The target is a BolA family transcriptional regulator from Rhodospirillales. The site on it is largely helical, with the N-terminal tail, short loops and a strand residue also contributing.

Target sequence: MPQSRSERMHACLNTCFSPRLMEVVDESALHAGHAGMRESGATGETHYAMMVVSEDFCGTSRVQRSRMVHDALEPEFRRGLHALSLSLRTPEEHALREKAV

The binder is an antibody Fv, with a heavy chain (HC) and a light chain (LC).

Starting design: VH: EVQLVESGAEVKKPGASVKVSCKASGYIVHPGKITWVRQAPGQGLEWMGWILPNSGATNYAQRLQGRVTMTTDTSTSTAYMELRSLRSDDTAVYYCARKALIEIGGNYVEGVPWGQGTLVTVSS VL: DIQMTQSPSSLSASVGDRVTITCRASQSIENRLNWYQQKPGKAPKLLISAASSLQSGVPSRFSGSGSGTDFTLTISSLQPDDFATYYCQQEYSSQRTFGQGTKLEIK

Predicted complex (target, then binder):
């Protein structure tokens, strides 16, 4: 069976960042009802929310992390990935956020 | 199949620099982290750092911070590791290793090839 | 840095033996441990990732177990091709570290 986009993105992110935690949620259905998405002809597997926790983000800014993830997923953007909503943290940052909640 | 070929052995004097290359052959859908590891004669393995080829992001071993620079040239599929201010205890075999994804029938398959190693000898 | 301590430092064994090599981390590294095999004059070869995940092409007589601080590499029935030095490596910290190695020699 062919891998889904989610499965391919998991492979890319694991290869690049060895995440301690990773969640990948297809949110395409939430955007399918928007006029822009229907007019574009886009189907499923276009919009994702992702949370990636990786020690390999240490020493980087949020802007750098976003660039690193977009570069890692560049092949998927060529294949119809449209948008990402990203939460990119080190394990230490993730632990601090969990305490504050 | 992806193969990594490193540049040839080098002999250097203390205080000099060395730049080892690591060229990938074969077909890579997504090149992952490129890692450099060294091994002094008769000793164990020492992690030096990694580079993400597309973004240029790096992480260096703290012992080497300030003396090491890792770069890539994506047009030639070549990674470089430069070590400056060489000392005799930098004498080692320098290896590159790479996580790589290839595409087979729309699916990604991971490999972790290593280079053959580059001996760098630092002596006065 | 996270120290990785291997035991034993060297081991003599015969073909057919069951061999166990251990690796202890100075703090919990969850399952973020790799095992490498290295033969003289050759590059290391990754055998096991994530403590127990056998790499493609690695014989099934190799296995890994453990989590937290204590890990083992087991060879169920030693073959001539298995005489090598074995290294563990943690991938939990951004500062990766190797164990000092275990040399497995023919008896």

Binder residues always carry HC or LC and are numbered sequentially along each chain, while residues without a chain label belong to the target. All structures and binding outcomes here are computed predictions, and none comes from an assay. Each variant is built on and compared with the template, the best design so far, which at first is the starting design.

What happens when HC G32H, HC N107Q and LC R96L are combined?

Prediction: The variant is deleterious, and the template stays. LC L96 cannot form the arginine's salt bridge with D56. HC H32 rests against C16 and A72, while HC L52 leaves C16 and F17 for M68. HC Q107 hydrogen bonds to the backbone of M1 instead of Q3. The lost charge pair and rearranged packing are both plausible costs, but their effects cannot be separated.

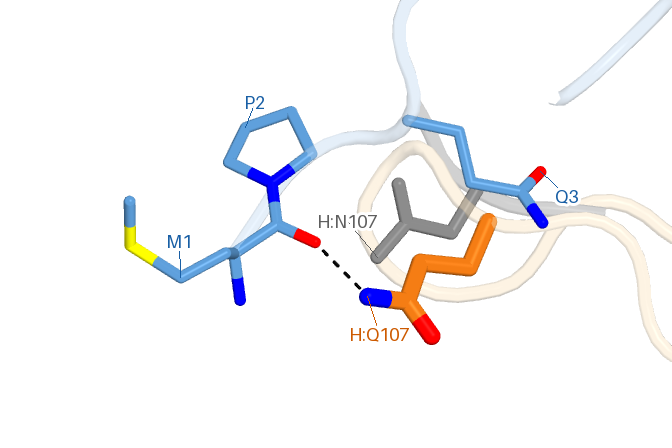
HC N107Q beside M1, P2 and Q3, with the old side chain gray, the new one orange and target residues blue. These views use one predicted model apiece and draw its polar contacts as dashes; the discussion ignores those that don't recur across predictions.

What does LC R32Q do in CDR-L1?

Prediction: This change is beneficial and enters the template. Glutamine gives up the arginine's hydrogen bonds to the S18 and P19 backbone but still lies against R20, which gains a salt bridge with LC E30. HC K33 also gains a backbone hydrogen bond with T15. Removing a positive charge next to R20 probably outweighs the lost bonds.

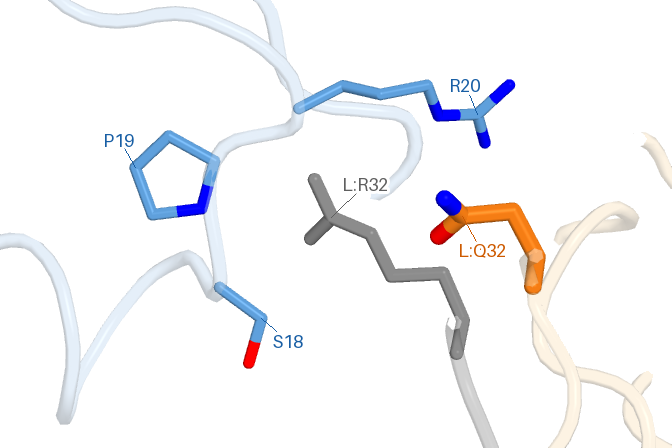
LC R32Q with target residues S18, P19 and R20.

How does HC G32Y, in CDR-H1, fare?

Prediction: It is strongly deleterious and is dropped. Glycine only grazes T15 and C16, whereas tyrosine presses against both. The backbone bond between HC K33 and T15 disappears, as does the contact of HC L52 with C16 and F17. The ring seems to wedge apart surfaces that otherwise fit closely.

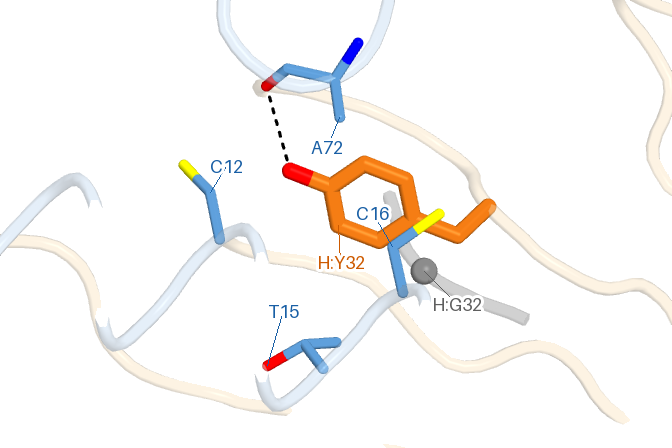
HC G32Y with target residues C12, T15, C16 and A72.

What follows from HC N54R, HC L101F and LC Q32D together?

Prediction: The set is strongly deleterious, so none is kept. In the template, HC N54 contacts D71, HC L101 lies on A11, C12 and T15, and LC Q32 meets R20. The variant cannot be placed reliably on the target, so there are no new contacts to explain the result.

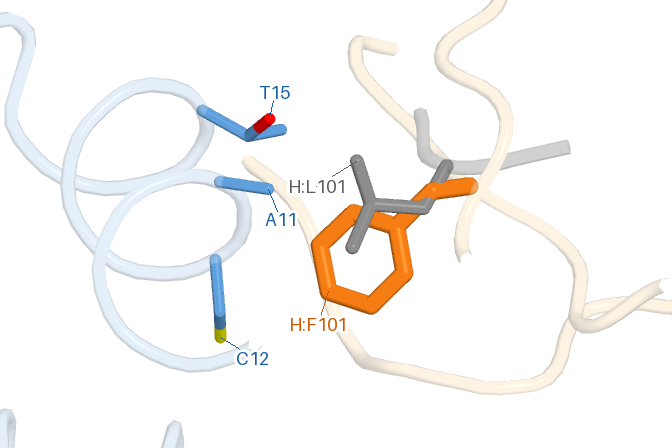
HC L101F with target residues A11, C12 and T15.

What is the effect of HC L52F, HC A100M and LC S93V?

Prediction: Together they are deleterious and are set aside. In CDR-H2, HC F52 contacts F17 and M68, where leucine contacts C16 and F17, and HC K33 loses its backbone bond with T15. HC M100 and LC V93 remain at the margins of T15 and E55, respectively. The larger ring may fit poorly, though it is not tested alone.

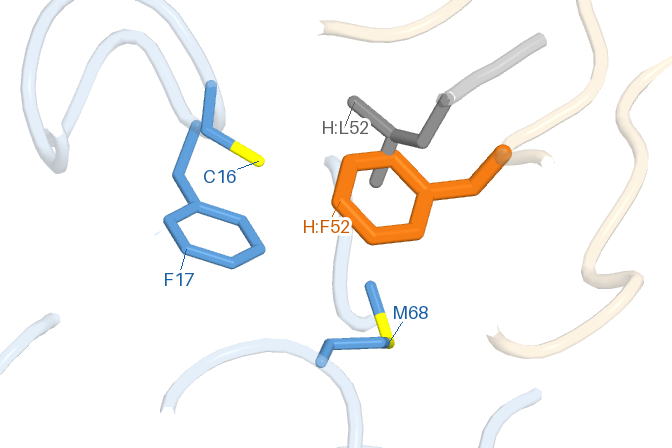
HC L52F with target residues C16, F17 and M68.

What does HC A100T do in CDR-H3?

Prediction: Threonine is beneficial and joins the template. Like alanine, it hardly reaches T15, but HC Y108 now contacts A11. A side chain branched near the backbone might adjust the loop's shape, although the direct contacts do not explain the gain.

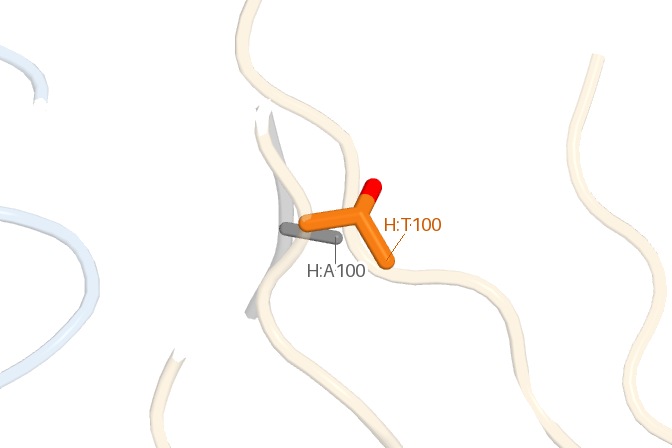
HC A100T, with no target residue near enough to draw.

How do HC G106T, HC Y108M and LC Y92E fare together?

Prediction: This variant is strongly deleterious and is discarded. HC M108 keeps the backbone bond to Q3 and lies on R8 and P75, but lacks the tyrosine's packing on A11 and C12 and its hydrogen bonds to E76 and R79. HC T106 only skims the target, and LC E92 exchanges packing and a backbone bond to R20 for a salt bridge. Losing either aromatic ring may cost more than the new charge pair returns.

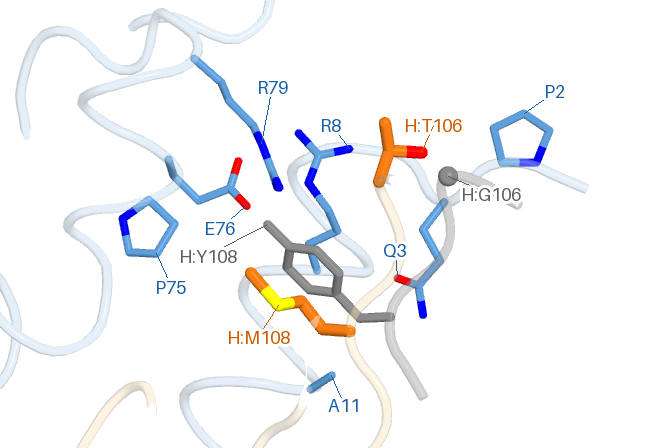
HC Y108M and HC G106T with target residues including Q3, R8, A11, P75, E76 and R79.

What comes of LC S53T in CDR-L2?

Prediction: The change is neutral, leaving the template as it is. Neither side chain has a lasting contact with the target, so the added methyl group probably has nothing to act on.

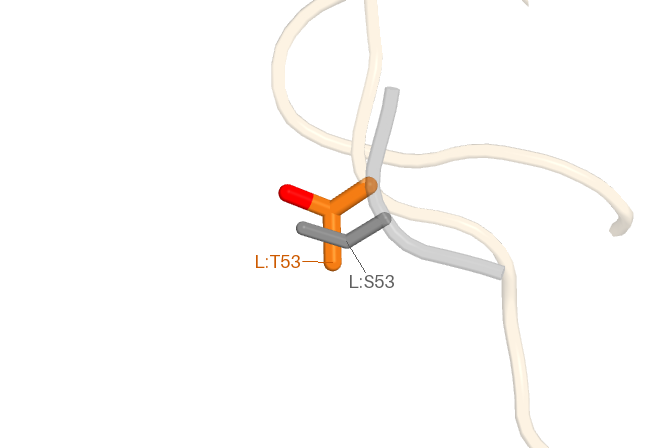
LC S53T, with no target residue in drawing range.

What happens with HC G32I?

Prediction: Isoleucine is strongly deleterious, and glycine stays. The new side chain contacts T15 and C16, but HC K33 loses its backbone bond with T15 while gaining a bond to C16. HC H30 also leaves C12, and LC Q32 leaves R20. With both aromatic and aliphatic replacements disfavored, bulk is the likely problem.

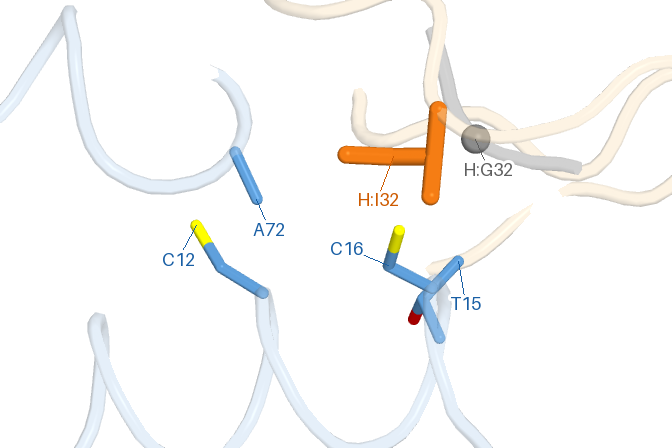
HC G32I with target residues C12, T15, C16 and A72.

What do HC L101I, HC Y108F and LC Q32R do in combination?

Prediction: They are deleterious and are not carried forward. HC I101 keeps the leucine's partners. HC F108, lacking a hydroxyl, loses the hydrogen bonds to E76 and R79, and it also leaves A11. LC R32 regains its bonds to the S18 and P19 backbone but puts a positive charge near R20. The earlier single change at this LC position suggests that the reversal contributes to the cost.

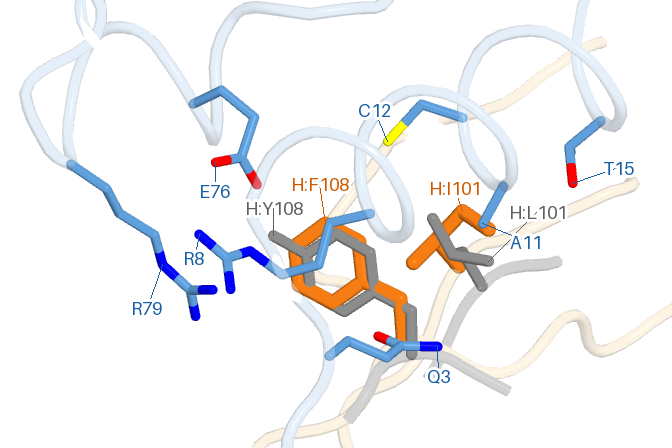
HC Y108F and HC L101I with target residues including A11, C12, T15, E76 and R79.

How does HC S55L, in CDR-H2, affect the design?

Prediction: It is neutral, and serine is retained. Leucine settles against R67 and M68, where serine only brushes M68 and D71, and HC N54 gains a hydrogen bond to D71. However, HC A57 loses M68 and HC H30 loses C12, so gains and losses may cancel.

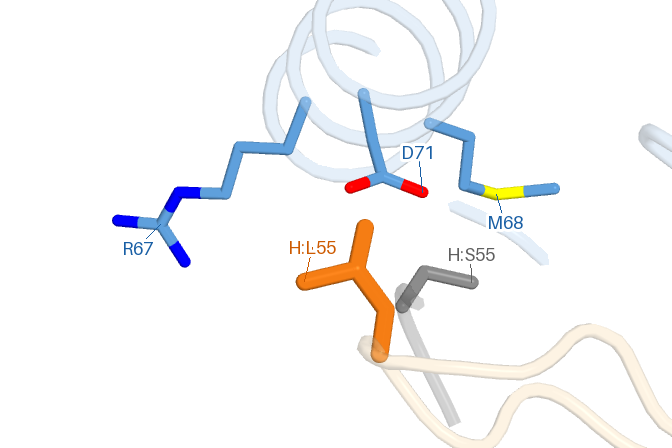
HC S55L with target residues R67, M68 and D71.

What about the neighboring change HC N54T?

Prediction: This one is deleterious and is left out. Asparagine rests against D71, while threonine scarcely reaches it. The weakened contact, or an awkward fit of the branched side chain in this loop, could be responsible.

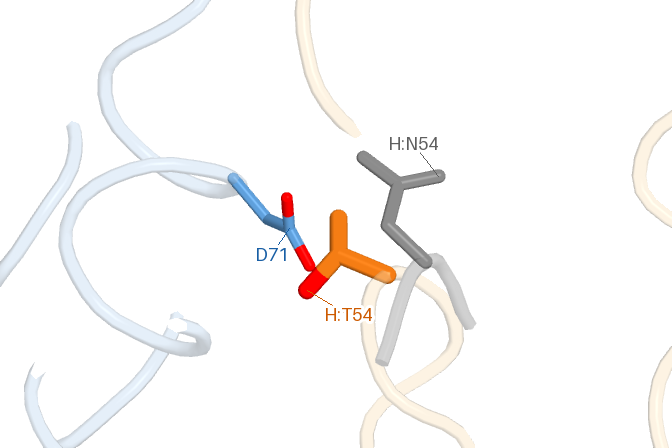
HC N54T with target residue D71.

What results from HC L52K?

Prediction: Lysine is deleterious, so leucine remains. It forms a salt bridge with D56 and a hydrogen bond to the C16 backbone, but abandons the leucine's packing on C16 and F17. HC A57 loses M68, and HC K33 loses its backbone bond with T15. New polar bonds apparently do not compensate for leaving this nonpolar patch.

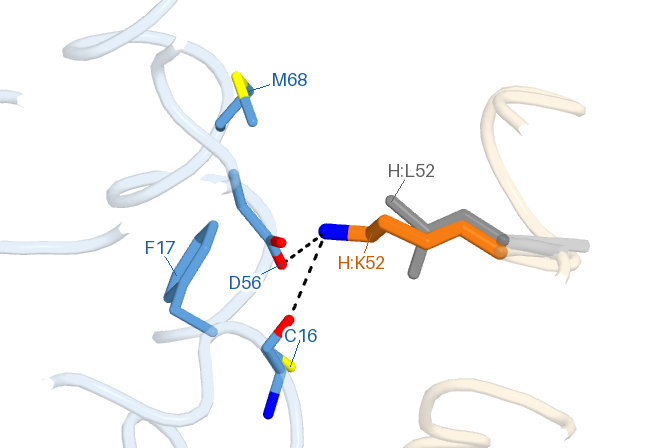
HC L52K with target residues C16, F17, D56 and M68, the old binder superimposed on the new pose.

What happens when HC I34V, HC P53T and HC V112F are combined?

Prediction: The combination is beneficial and becomes the template. These positions, one in each HC CDR, make no sustained target contact before or after. HC P31 replaces HC H30 against A72, HC K33 bonds to the backbone of C16 instead of T15, HC S55 gains D71, and HC L101 loses T15. The loops may be settling differently, but no single change can take the credit.

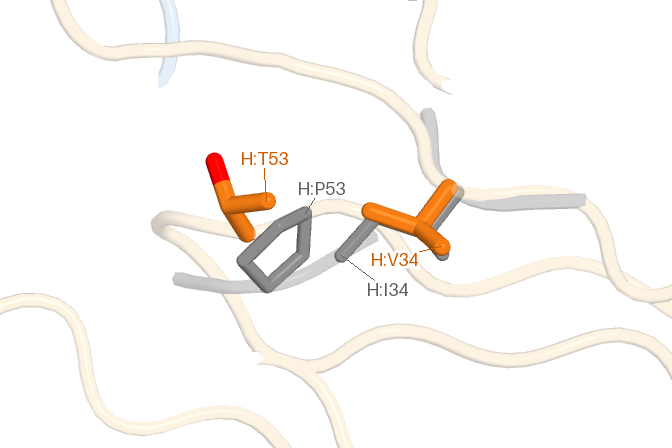
HC I34V and HC P53T, with no target residue close enough to show.

How does HC T100H fare?

Prediction: Histidine is neutral, and the template keeps threonine. Both only graze T15, suggesting that this position has room for a larger side chain but gains nothing from it.

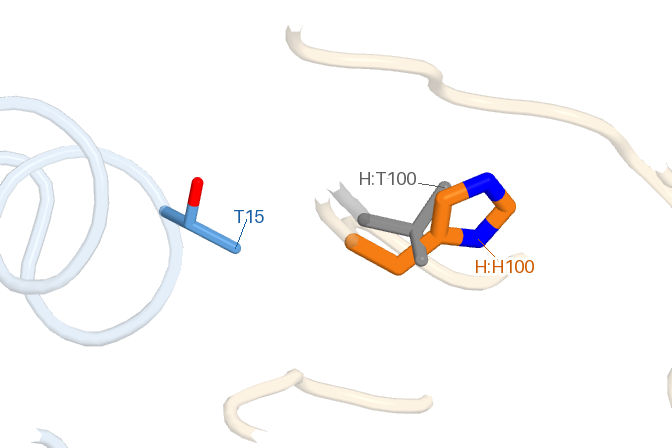
HC T100H with target residue T15.

What is the joint effect of HC G32Y, HC W50Q and LC S94T?

Prediction: The effect is strongly deleterious, and the template stands. HC Y32 makes little contact, while HC L52 again loses C16 and F17, and HC K33 loses its bond to C16. HC Q50 replaces tryptophan packing on D56 with a hydrogen bond. LC T94 still meets E55 but loses the backbone bond to it and the contact with C58. HC G32Y is a likely contributor, given its effect alone on an earlier template.

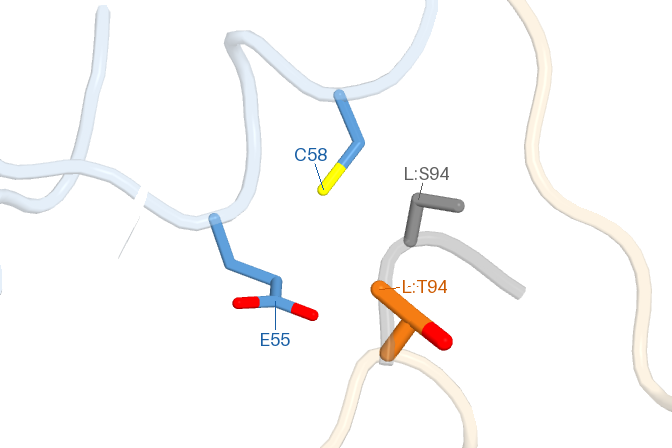
LC S94T with target residues E55 and C58.

What follows from HC N54D, HC G106E and LC R96K?

Prediction: This set is deleterious and is not adopted. HC D54 brings a negative charge against D71, which asparagine only brushes in this template. HC E106 stays peripheral, and LC K96 preserves the salt bridge with D56. Charge repulsion or the loss of glycine's flexibility could matter, but neither is isolated.

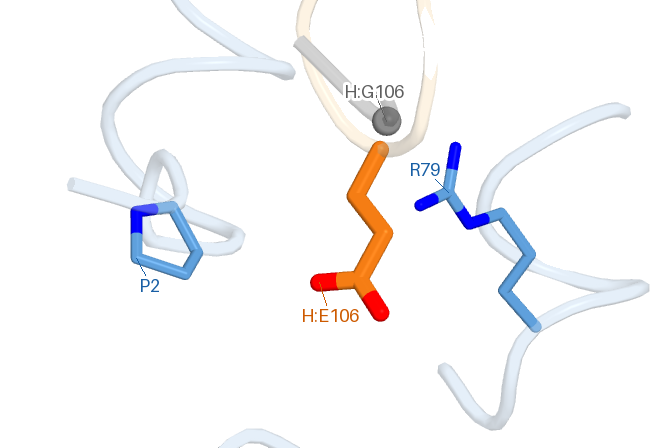
HC G106E with target residues P2 and R79.

What does HC N54A do?

Prediction: Alanine is neutral, so the template is unchanged. It sits against D71, and HC L101 regains T15. The asparagine's amide therefore seems dispensable here, and threonine's earlier cost may reflect its shape, although the templates differ.

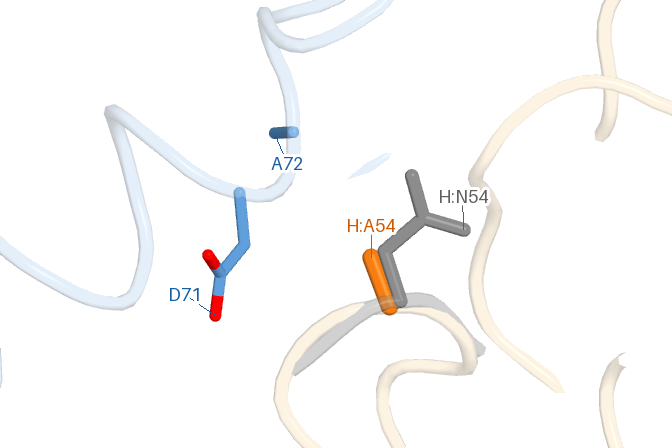
HC N54A with target residues D71 and A72.

The best design overall carries LC R32Q, HC A100T, HC I34V, HC P53T and HC V112F. It is predicted to be far better than the starting design, and its interface is modelled with confidence.

Final design: VH: EVQLVESGAEVKKPGASVKVSCKASGYIVHPGKVTWVRQAPGQGLEWMGWILTNSGATNYAQRLQGRVTMTTDTSTSTAYMELRSLRSDDTAVYYCARKTLIEIGGNYVEGFPWGQGTLVTVSS VL: DIQMTQSPSSLSASVGDRVTITCRASQSIENQLNWYQQKPGKAPKLLISAASSLQSGVPSRFSGSGSGTDFTLTISSLQPDDFATYYCQQEYSSQRTFGQGTKLEIK

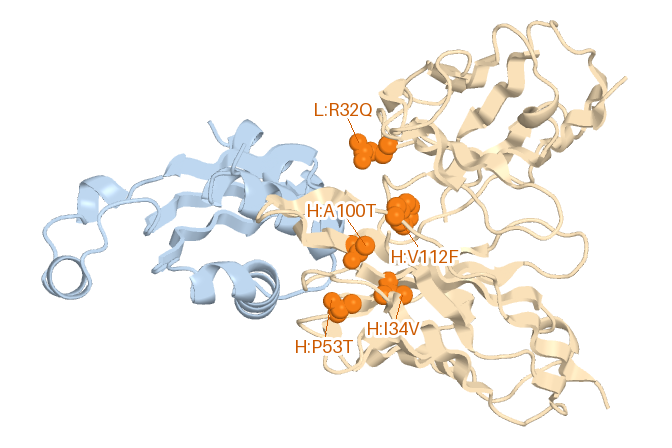
The whole final complex, with the target pale blue, the binder pale orange and side chains that differ from the start as orange spheres.

The predictions favor a close fit around C12, T15, C16 and F17. That means glycine at HC 32, leucine at HC 52 to cover C16, F17 and M68, and an aliphatic side chain such as HC L101 on A11 and C12. Tyrosine appears to suit HC 108, offering a ring for packing and a hydroxyl for E76, though its replacements come only alongside other changes.

Around this center, the favored design complements the target's charges. HC K33 and LC R96 pair with D56, which HC W50 also covers, and HC E103 pairs with R79. R20 is met by acidic LC E30, aromatic LC Y92 and uncharged LC Q32. Positions with little or no target contact are also worth varying, since they may shape the loops. The predictions disfavor bulk at HC 32, lysine at HC 52, threonine at HC 54 and arginine beside R20, and they caution against giving up established packing for a new salt bridge.